A surface that mixes long, positively charged side chains with small serines and tyrosine rings poses a double problem: a binder has to satisfy polar groups that water already serves well, and still find something to pack against. The site considered here, formed mostly by helices of an OsmC family peroxiredoxin from Aerococcus, was such a surface.

Target sequence: MTKMHVQAEVLENLHLKLSVDGHDYELDHDLPDSDYQPQATSPAGALLIGLAGCKLMLAQSYLRSRKLEGVTVSLDLEANLGRDDQKHRNLLADVKLNIDGDLTDKQRKNLQRYVDSQCAVEQIILSDSNRIQTHYQFN

Starting minibinder, 64 residues: NNYRLMLRMYKRIKSYLNKGKLADAYDLLKDAMDIVARDPSPELIEILDKAEDAVYEYEDKHKK

Computed backbone of the complex, before any changes:
């Protein structure tokens, strides 16, 4: 089990500074009825970055493990966050992995199977084993 | 030596598969993949290929 720690604080309005295991990040958001331009991605964008990163890193690891140095991979992800017919929030994502270079038929099948079977972020999103607890401390 | 490590990991993957523990076998396969990604010598790649084939063949035979 991997432990991770996030610390976050508000810079201004909805603009946040966060630190994840010693790496600094920012999040932001639109403001209602305003011309404000967010200076960073939203919490939903950060979720999608994690999903995209997981799949891309797995594909890259597969290519490196086969010494396929002439083959490159990139990823495009489009997603809609909304509600299903029962008004439950959902994520509808289309992921495109672009693999440029020569692969055998076996390598194409195995790359796909490796990514599909090992994407922990996707499996966490789709799992019903999750538990998230929020504690409020008022001083 | 990564060669001896990969041989031990392969044997352990096979052991998990014999016990029907597919999820544990997949976890070890990912570790093996990451090792070979950093040191992709021909002998390590061969072991990784056998491990991958074993996991996928097991999964294909035991599909619901």
């Amino acid at each position: 089990m991997t432990k991770m720690h996030v610390q976050a604080e508000v810079l201004e309005n909805l603009h946040l500074k966060l630190s994840v295991d010693g790496h600094d990040y920012e999040l932001d958001h639109d403001l209602p009825d305003s011309d404000y331009q967010p200076q960073a991605t939203s919490p939903a964008g950060a979720l999608l970055i994690g999903l995209a990163g997981c799949k891309l890193m797995l594909a890259q690891s597969y290519l490196r493990s086969r010494k396929l140095e002439g083959v490159t991979v990139s990823l495009d992800l489009e997603a809609n966050l909304g509600r299903d017919d029962q008004k439950h929030r959902n994520l509808l994502a289309d992921v495109k992995l672009n693999i440029d270079g020569d692969l055998t038929d076996k390598q194409r099948k195995n790359l796909q199977r490796y990514v599909d079977s090992q994407c922990a972020v996707e499996q966490i999103i789709l799992s019903d084993s999750n538990r998230i607890q929020t504690h409020y401390q008022f001083n | 030596n990564n060669y001896r490590l990969m041989l031990r990991m392969y044997k352990r993957i096979k052991s998990y598969l014999n016990k029907g523990k597919l999820a544990d076998a997949y976890d070890l396969l990912k570790d093996a993949m990451d090792i070979v990604a950093r040191d992709p010598s021909p002998e390590l790649i061969e072991i990784l290929d056998k491990a991958e084939d074993a996991v996928y063949e097991y999964e294909d035979k035991h599909k619901k």

All structures and binding effects described here were predicted, and none was measured. Each variant was built on the best design so far, the incumbent, and compared with it.

## Variant 1: Y26R

Owing to Y26R, the predicted complex strengthened, and the swap was carried forward. On binder helix 2, Tyr26 had rested against target Ser117 and hydrogen-bonded through its backbone to Gln118. Arginine kept only the bond, and binder Lys30 lost its packing on Gln118, so the contacts did not explain the gain.

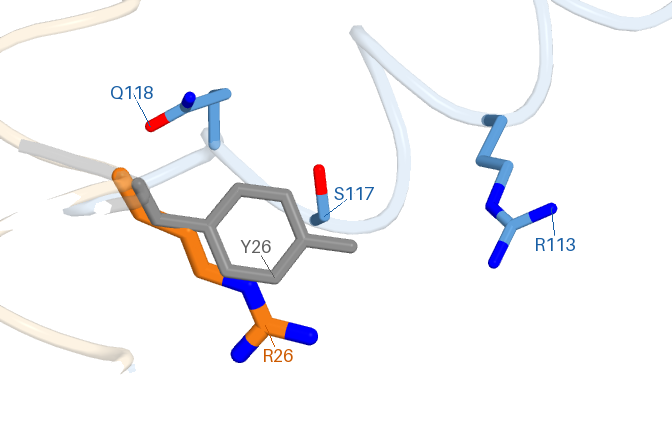
Y26R near target Arg113, Ser117 and Gln118, with the old side chain gray, the new one orange and target residues blue. These views use one predicted model apiece and draw its polar contacts as dashes; the discussion ignores those that don't recur across predictions.

## Variant 2: P40W

P40W probably impaired binding, according to the prediction. Like the proline in this binder loop, tryptophan lay against target Lys67. It added a hydrogen bond to the backbone of target Ser65, and binder Ile45 gained contact with Arg66. Losing proline's rigidity may have outweighed these additions.

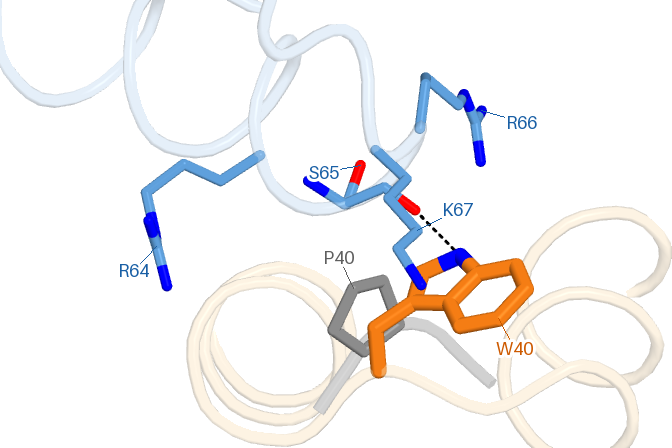
P40W beside target Arg64, Ser65, Arg66 and Lys67.

## Variant 3: A37N

The A37N variant showed reduced predicted binding. Ala37, on binder helix 2, had nestled against target Ser61, Arg64 and Ser65. Asparagine added hydrogen bonds to both serines, but its backbone bond to Arg64 disappeared, as did the bond from binder Asp34 to Ser61. New polar contacts apparently came at the expense of existing ones.

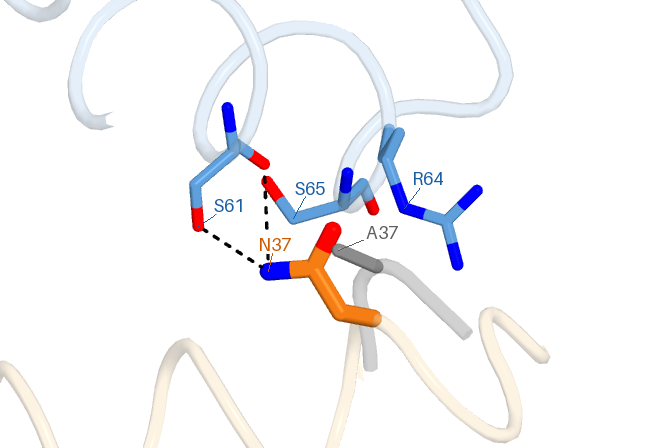
A37N beside target Ser61, Arg64 and Ser65.

## Variant 4: M33Y

What M33Y did, basically, was reduce predicted binding sharply. Binder Met33 had reached from helix 2 to target Tyr62, Ser65 and Tyr114. The variant could not be placed reliably, leaving its contacts unknown; perhaps a rigid ring did not fit where a flexible chain had.

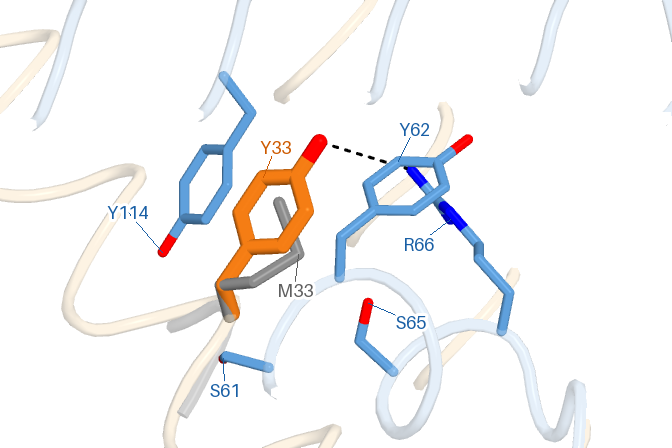
M33Y with target Ser61, Tyr62, Ser65, Arg66 and Tyr114.

## Variant 5: R26Y and E52Y

R26Y with E52Y was expected to weaken the complex greatly, and no dependable binding geometry emerged. The first swap merely restored the starting tyrosine, which pointed to the second. On binder helix 3, Glu52 had formed a salt bridge with target Arg66 and touched Asn110, and a neutral ring could not supply that charge pairing.

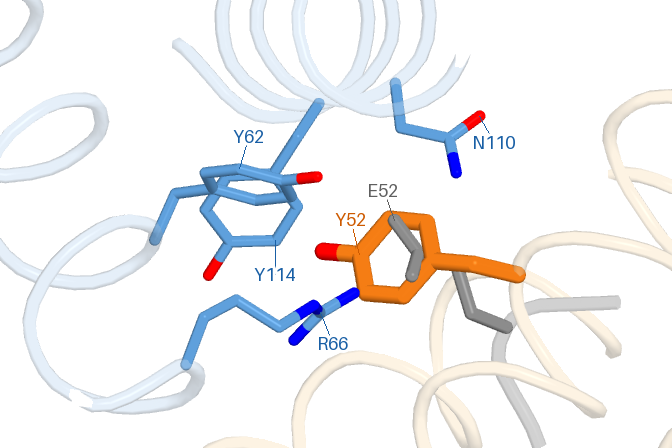
E52Y with target Tyr62, Arg66, Asn110 and Tyr114.

## Variant 6: L29Y

L29Y was evaluated for its effect on binding, and the computed call was favorable, making this the incumbent. Binder Leu29 had only grazed target Gln118, whereas tyrosine packed against Tyr114. Binder Met33 also gained contact with target Ser61, and binder Glu52 a hydrogen bond to Asn110. The longer aromatic side chain plausibly filled space that leucine had left open.

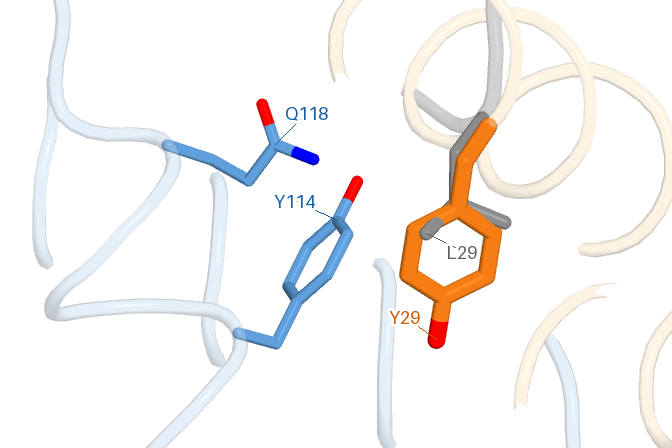
L29Y beside target Tyr114 and Gln118.

## Variant 7: R38G

With R38G, the modelled complex stayed about as strong as before, and the incumbent stood. Binder position 38 scarcely reached target Arg64 with either residue, suggesting that its side chain contributed little. Binder Lys30 regained target Gln118, while binder Met33 lost Ser61.

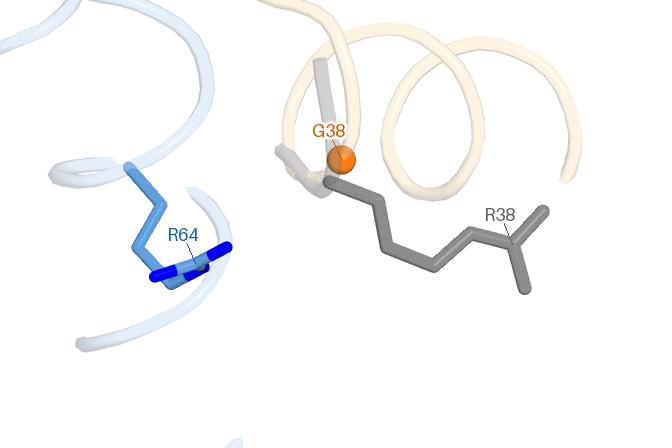
R38G near target Arg64.

## Variant 8: M33V and D34E

M33V with D34E probably improved binding, as modelled, and both were kept. Binder Val33 retained target Ser61 and Tyr114 but released Tyr62 and Ser65, while Glu34 lost aspartate's hydrogen bond to Ser61. Target Arg66 gained a hydrogen bond from binder Tyr29 and packing from Ile45, and binder Lys30 met Gln118. Compact valine may have let its neighbors settle closer, though neither swap was tested alone.

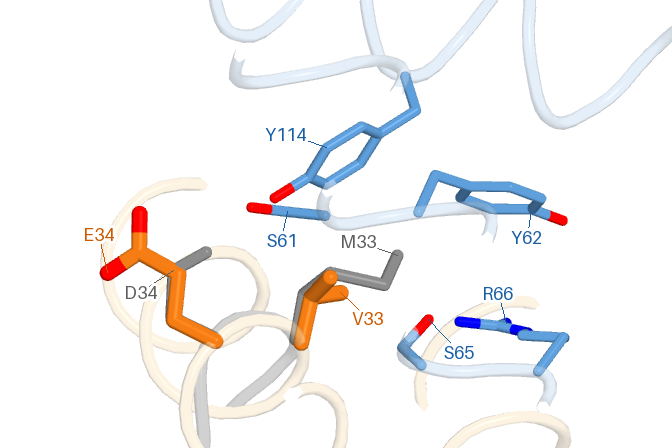
M33V and D34E with target Ser61, Tyr62, Ser65, Arg66 and Tyr114.

## Variant 9: R26H, Y29V, V33L and D49Y

The variant carrying R26H, Y29V, V33L and D49Y showed essentially unchanged predicted binding and was not kept. Binder His26 preserved arginine's contacts, but Val29 lost target Tyr114 and Arg66. Binder Leu33 added target Tyr62 and Ser65, and Tyr49 traded the Arg66 salt bridge for packing on Arg66 and Lys106 and a hydrogen bond to Gln107. Gains and losses may have cancelled.

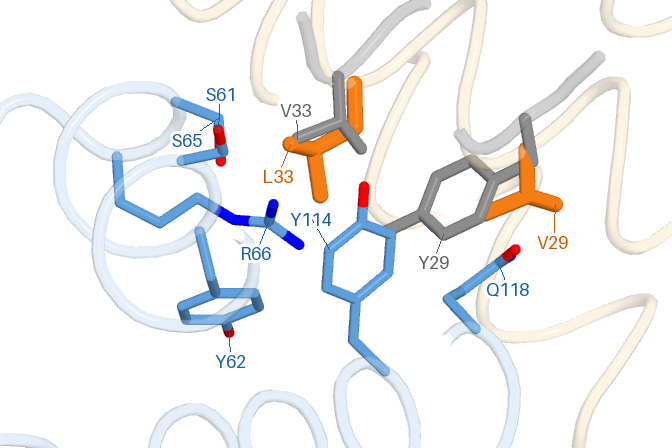
V33L and Y29V with target residues including Tyr62, Arg66, Tyr114 and Gln118.

## Variant 10: D49E

What D49E did, basically, was leave predicted binding as it was, so the incumbent remained. Asp49 on binder helix 3 had paired with target Arg66, which glutamate hardly touched. That salt bridge seemed dispensable, perhaps because binder Glu52 also engaged the arginine.

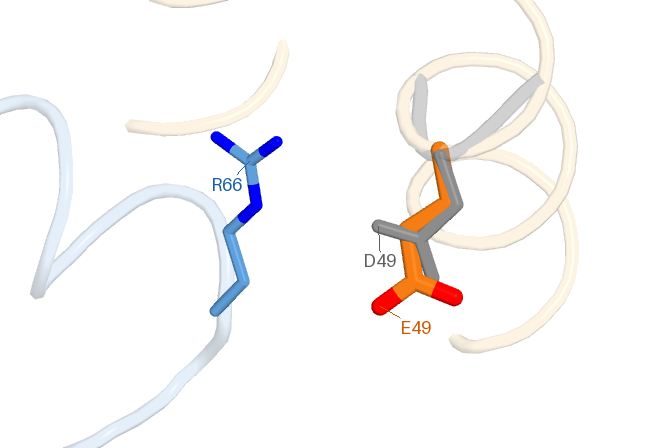
D49E near target Arg66.

## Variant 11: E52M and Y56Q

E52M with Y56Q was expected to weaken the complex severely. Binder Met52 still touched target Asn110 but lost the Arg66 salt bridge and hydrogen bonds to Tyr62 and Asn110. Binder Gln56 bonded to target Asn110 and lay against Arg113, without tyrosine's bond to the Tyr114 backbone. The bridge from binder Asp53 to Lys106 also vanished, suggesting broad damage to helix 3's polar network.

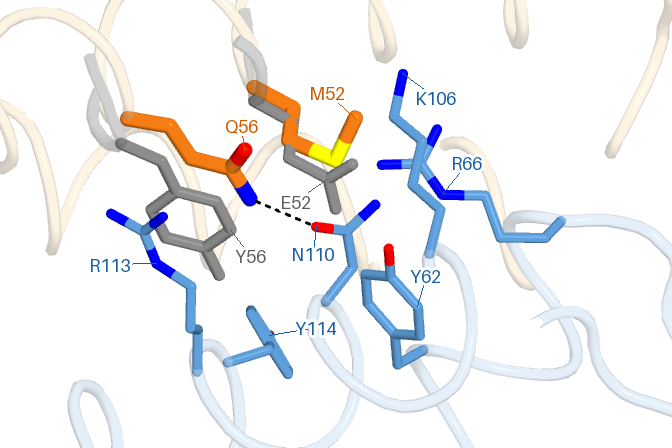
E52M and Y56Q with target Tyr62, Arg66, Lys106, Asn110, Arg113 and Tyr114.

## Variant 12: P40I and D60S

P40I and D60S were evaluated together, and the computed call was strongly unfavorable. Binder Pro40 had leaned on target Lys67, and binder Asp60 had paired with Arg113. With no trustworthy placement for the variant, the cause could have been the altered loop, the lost charge or both.

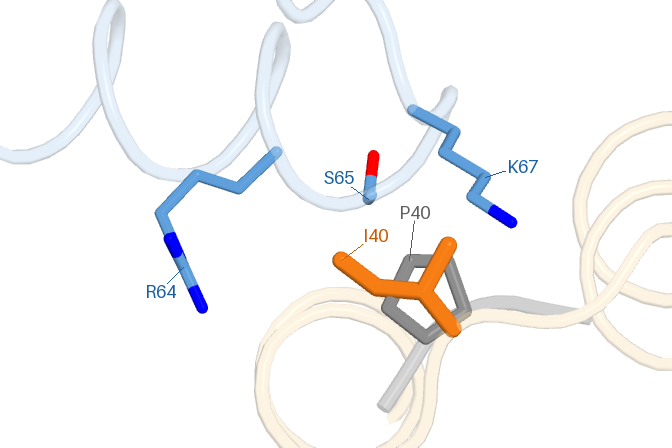
P40I, laid onto the earlier design's pose, near target Arg64, Ser65 and Lys67.

## Variant 13: R26Q, A37E, I47L and Y56M

Owing to R26Q, A37E, I47L and Y56M together, the predicted complex weakened. Binder Glu37 gained a salt bridge to target Arg64 and a hydrogen bond to Ser61, but lost alanine's backbone bond. Binder Gln26 left target Ser117, Met56 lacked the bond to target Tyr114, and position 47 stayed outside the interface. No single swap could be blamed.

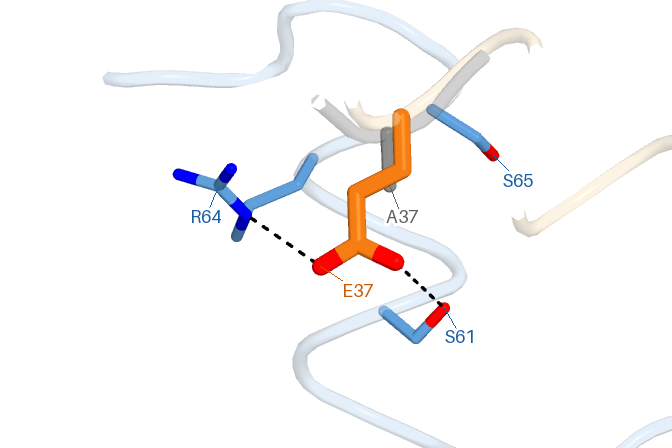
A37E beside target Ser61, Arg64 and Ser65.

## Variant 14: V33F, E34M, A37D and P40D

V33F, E34M, A37D and P40D probably impaired binding, and the predicted loss was large. Binder Asp37 and Asp40 exchanged packing for salt bridges with target Arg64 and Lys67, respectively. Binder Phe33 added target Tyr62 and Ser65, Met34 made no lasting contact, and binder Lys30 and Val36 came away from Leu58 and Ser65. Added charge pairs apparently could not offset a poorer fit along helix 2.

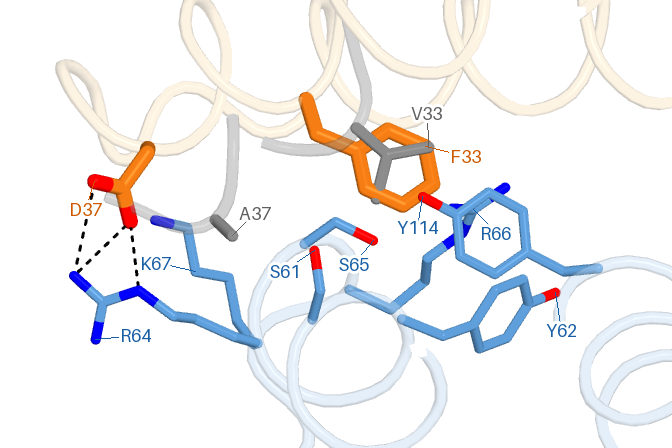
V33F and A37D with target residues including Ser61, Tyr62, Arg64, Ser65 and Tyr114.

## Variant 15: A23D

The A23D variant showed about the same predicted binding and was not adopted. Neither residue at this position on binder helix 2 engaged the target steadily. Binder Arg26 lost its packing against target Ser117, seemingly at little cost.

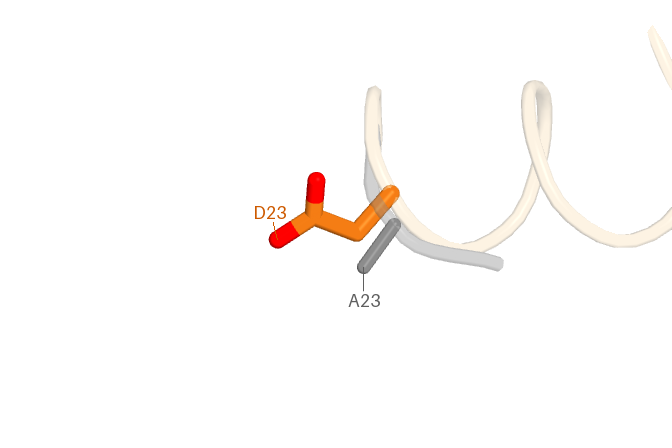
A23D, with no target residue close enough to be drawn.

## Variant 16: V33M and A37V

What V33M and A37V did, basically, was reduce modelled binding. Binder Met33 added target Tyr62, while Val37 kept alanine's packing partners but lost the backbone bond to Arg64. Binder Tyr29 and Lys30 lost target Arg66 and Leu58, respectively. Extra bulk at either swapped position may have shifted the helix.

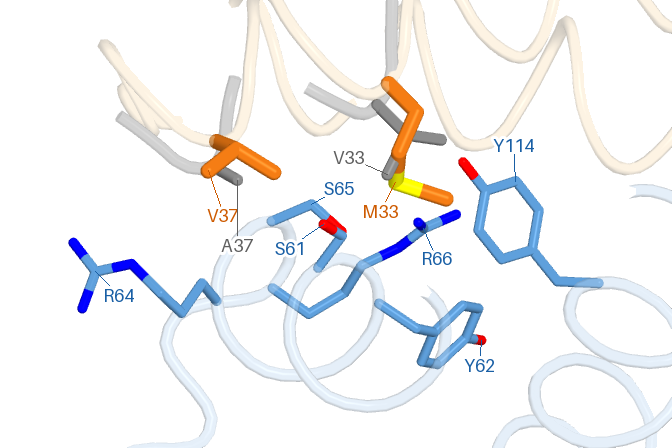
V33M and A37V with target Ser61, Tyr62, Arg64, Ser65, Arg66 and Tyr114.

## Variant 17: R26N and I45Q

R26N with I45Q was expected to weaken the complex. Binder Asn26 kept the backbone bond to target Gln118 but left Ser117. On helix 3, binder Gln45 still lay against target Arg66 and added hydrogen bonds to the Ser65 and Arg66 backbones. These may not have repaid the cost of removing an amide from water, although the swaps were not separated.

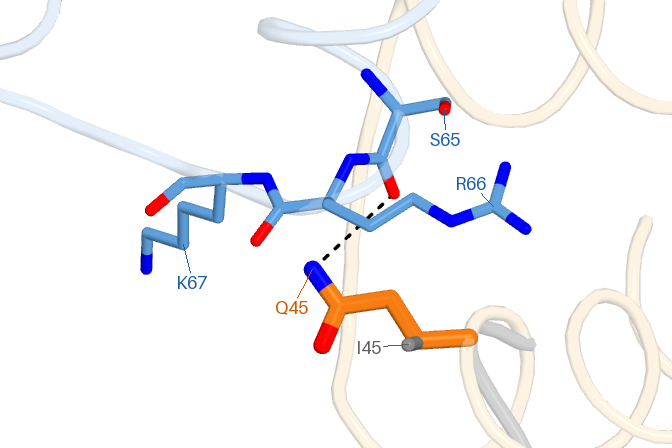
I45Q beside target Ser65, Arg66 and Lys67.

## Variant 18: Y29E and E52V

Y29E and E52V were evaluated together, and the predicted effect on binding was very unfavorable. Binder Glu29 stayed against target Tyr114 but bonded to Gln118 instead of Arg66. Binder Val52 kept only packing on target Asn110. Arg66 thus lost polar partners on both binder helices, a likely source of the decline.

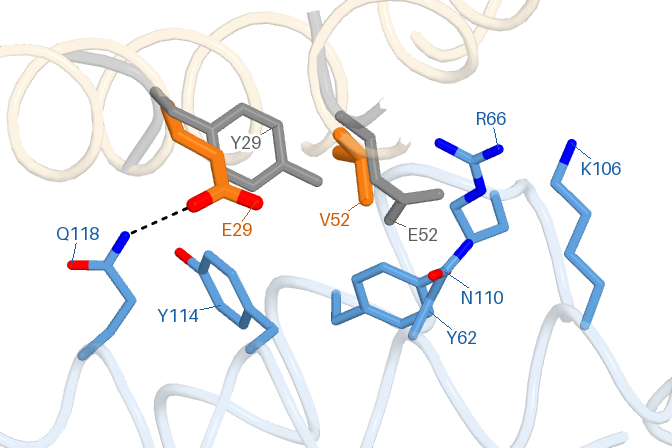
E52V and Y29E with target residues including Tyr62, Arg66, Asn110, Tyr114 and Gln118.

## Variant 19: Y10H, R38G, S41Q and D49E

Owing to Y10H, R38G, S41Q and D49E together, the predicted complex strengthened, and all were kept. Binder positions 10 and 41 had no stable target contact before or after, Gly38 only brushed target Arg64, and Glu49 gave up the bridge to Arg66. Binder Glu34 gained a hydrogen bond to target Ser61, while Glu52 lost its bond to Tyr62. R38G and D49E had each been neutral alone, and the contacts offered no clear explanation.

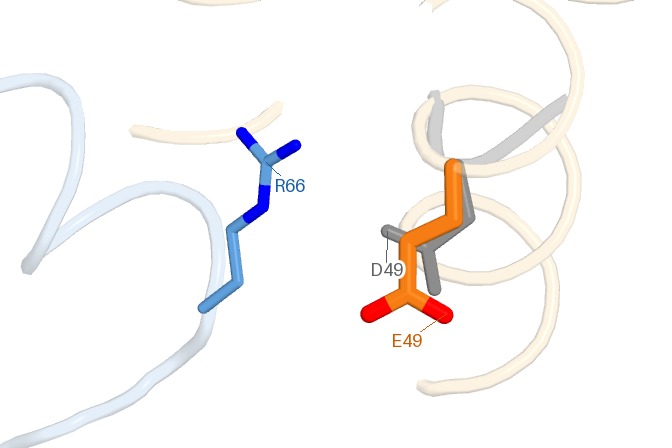
D49E near target Arg66.

## What the predictions favored

Variant 19 was the best design overall, with far better predicted binding than the start and a confidently modelled interface. It carried Y10H, Y26R, L29Y, M33V, D34E, R38G, S41Q and D49E.

Final sequence: NNYRLMLRMHKRIKSYLNKGKLADARDLYKDAVEIVAGDPQPELIEILEKAEDAVYEYEDKHKK

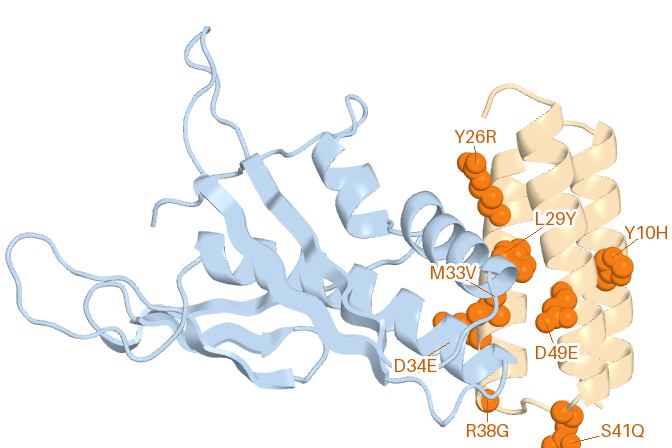
The whole final complex, with the target pale blue, the binder pale orange and side chains that differ from the start as orange spheres.

On binder helix 2, the predictions favored tyrosine at 29 to reach target Tyr114 and Arg66, a modest aliphatic residue at 33 against Ser61 and Tyr114, and alanine at 37 against Arg64 and Ser65. Arginine was preferred to tyrosine at 26, for unclear reasons. Binder Pro40 and Ile45, against target Lys67 and Arg66, were best left alone.

On binder helix 3, they favored glutamate at 52 for target Arg66 and Asn110, and tyrosine at 56 against Asn110 and Arg113. The best design also kept acids at 53, facing target Lys106, and at 59 and 60, facing Arg113, though these were not tested individually. Positions 23, 38 and 49 tolerated the swaps tried.

The predictions argued against aromatic rings at 33, larger residues at 37, and replacing Pro40 or Glu52, with much of that evidence coming from combined swaps. Extra hydrogen bonds or salt bridges to the target's Ser61 to Lys67 stretch often accompanied weaker modelled binding, so they appeared worth adding only where the existing fit survived.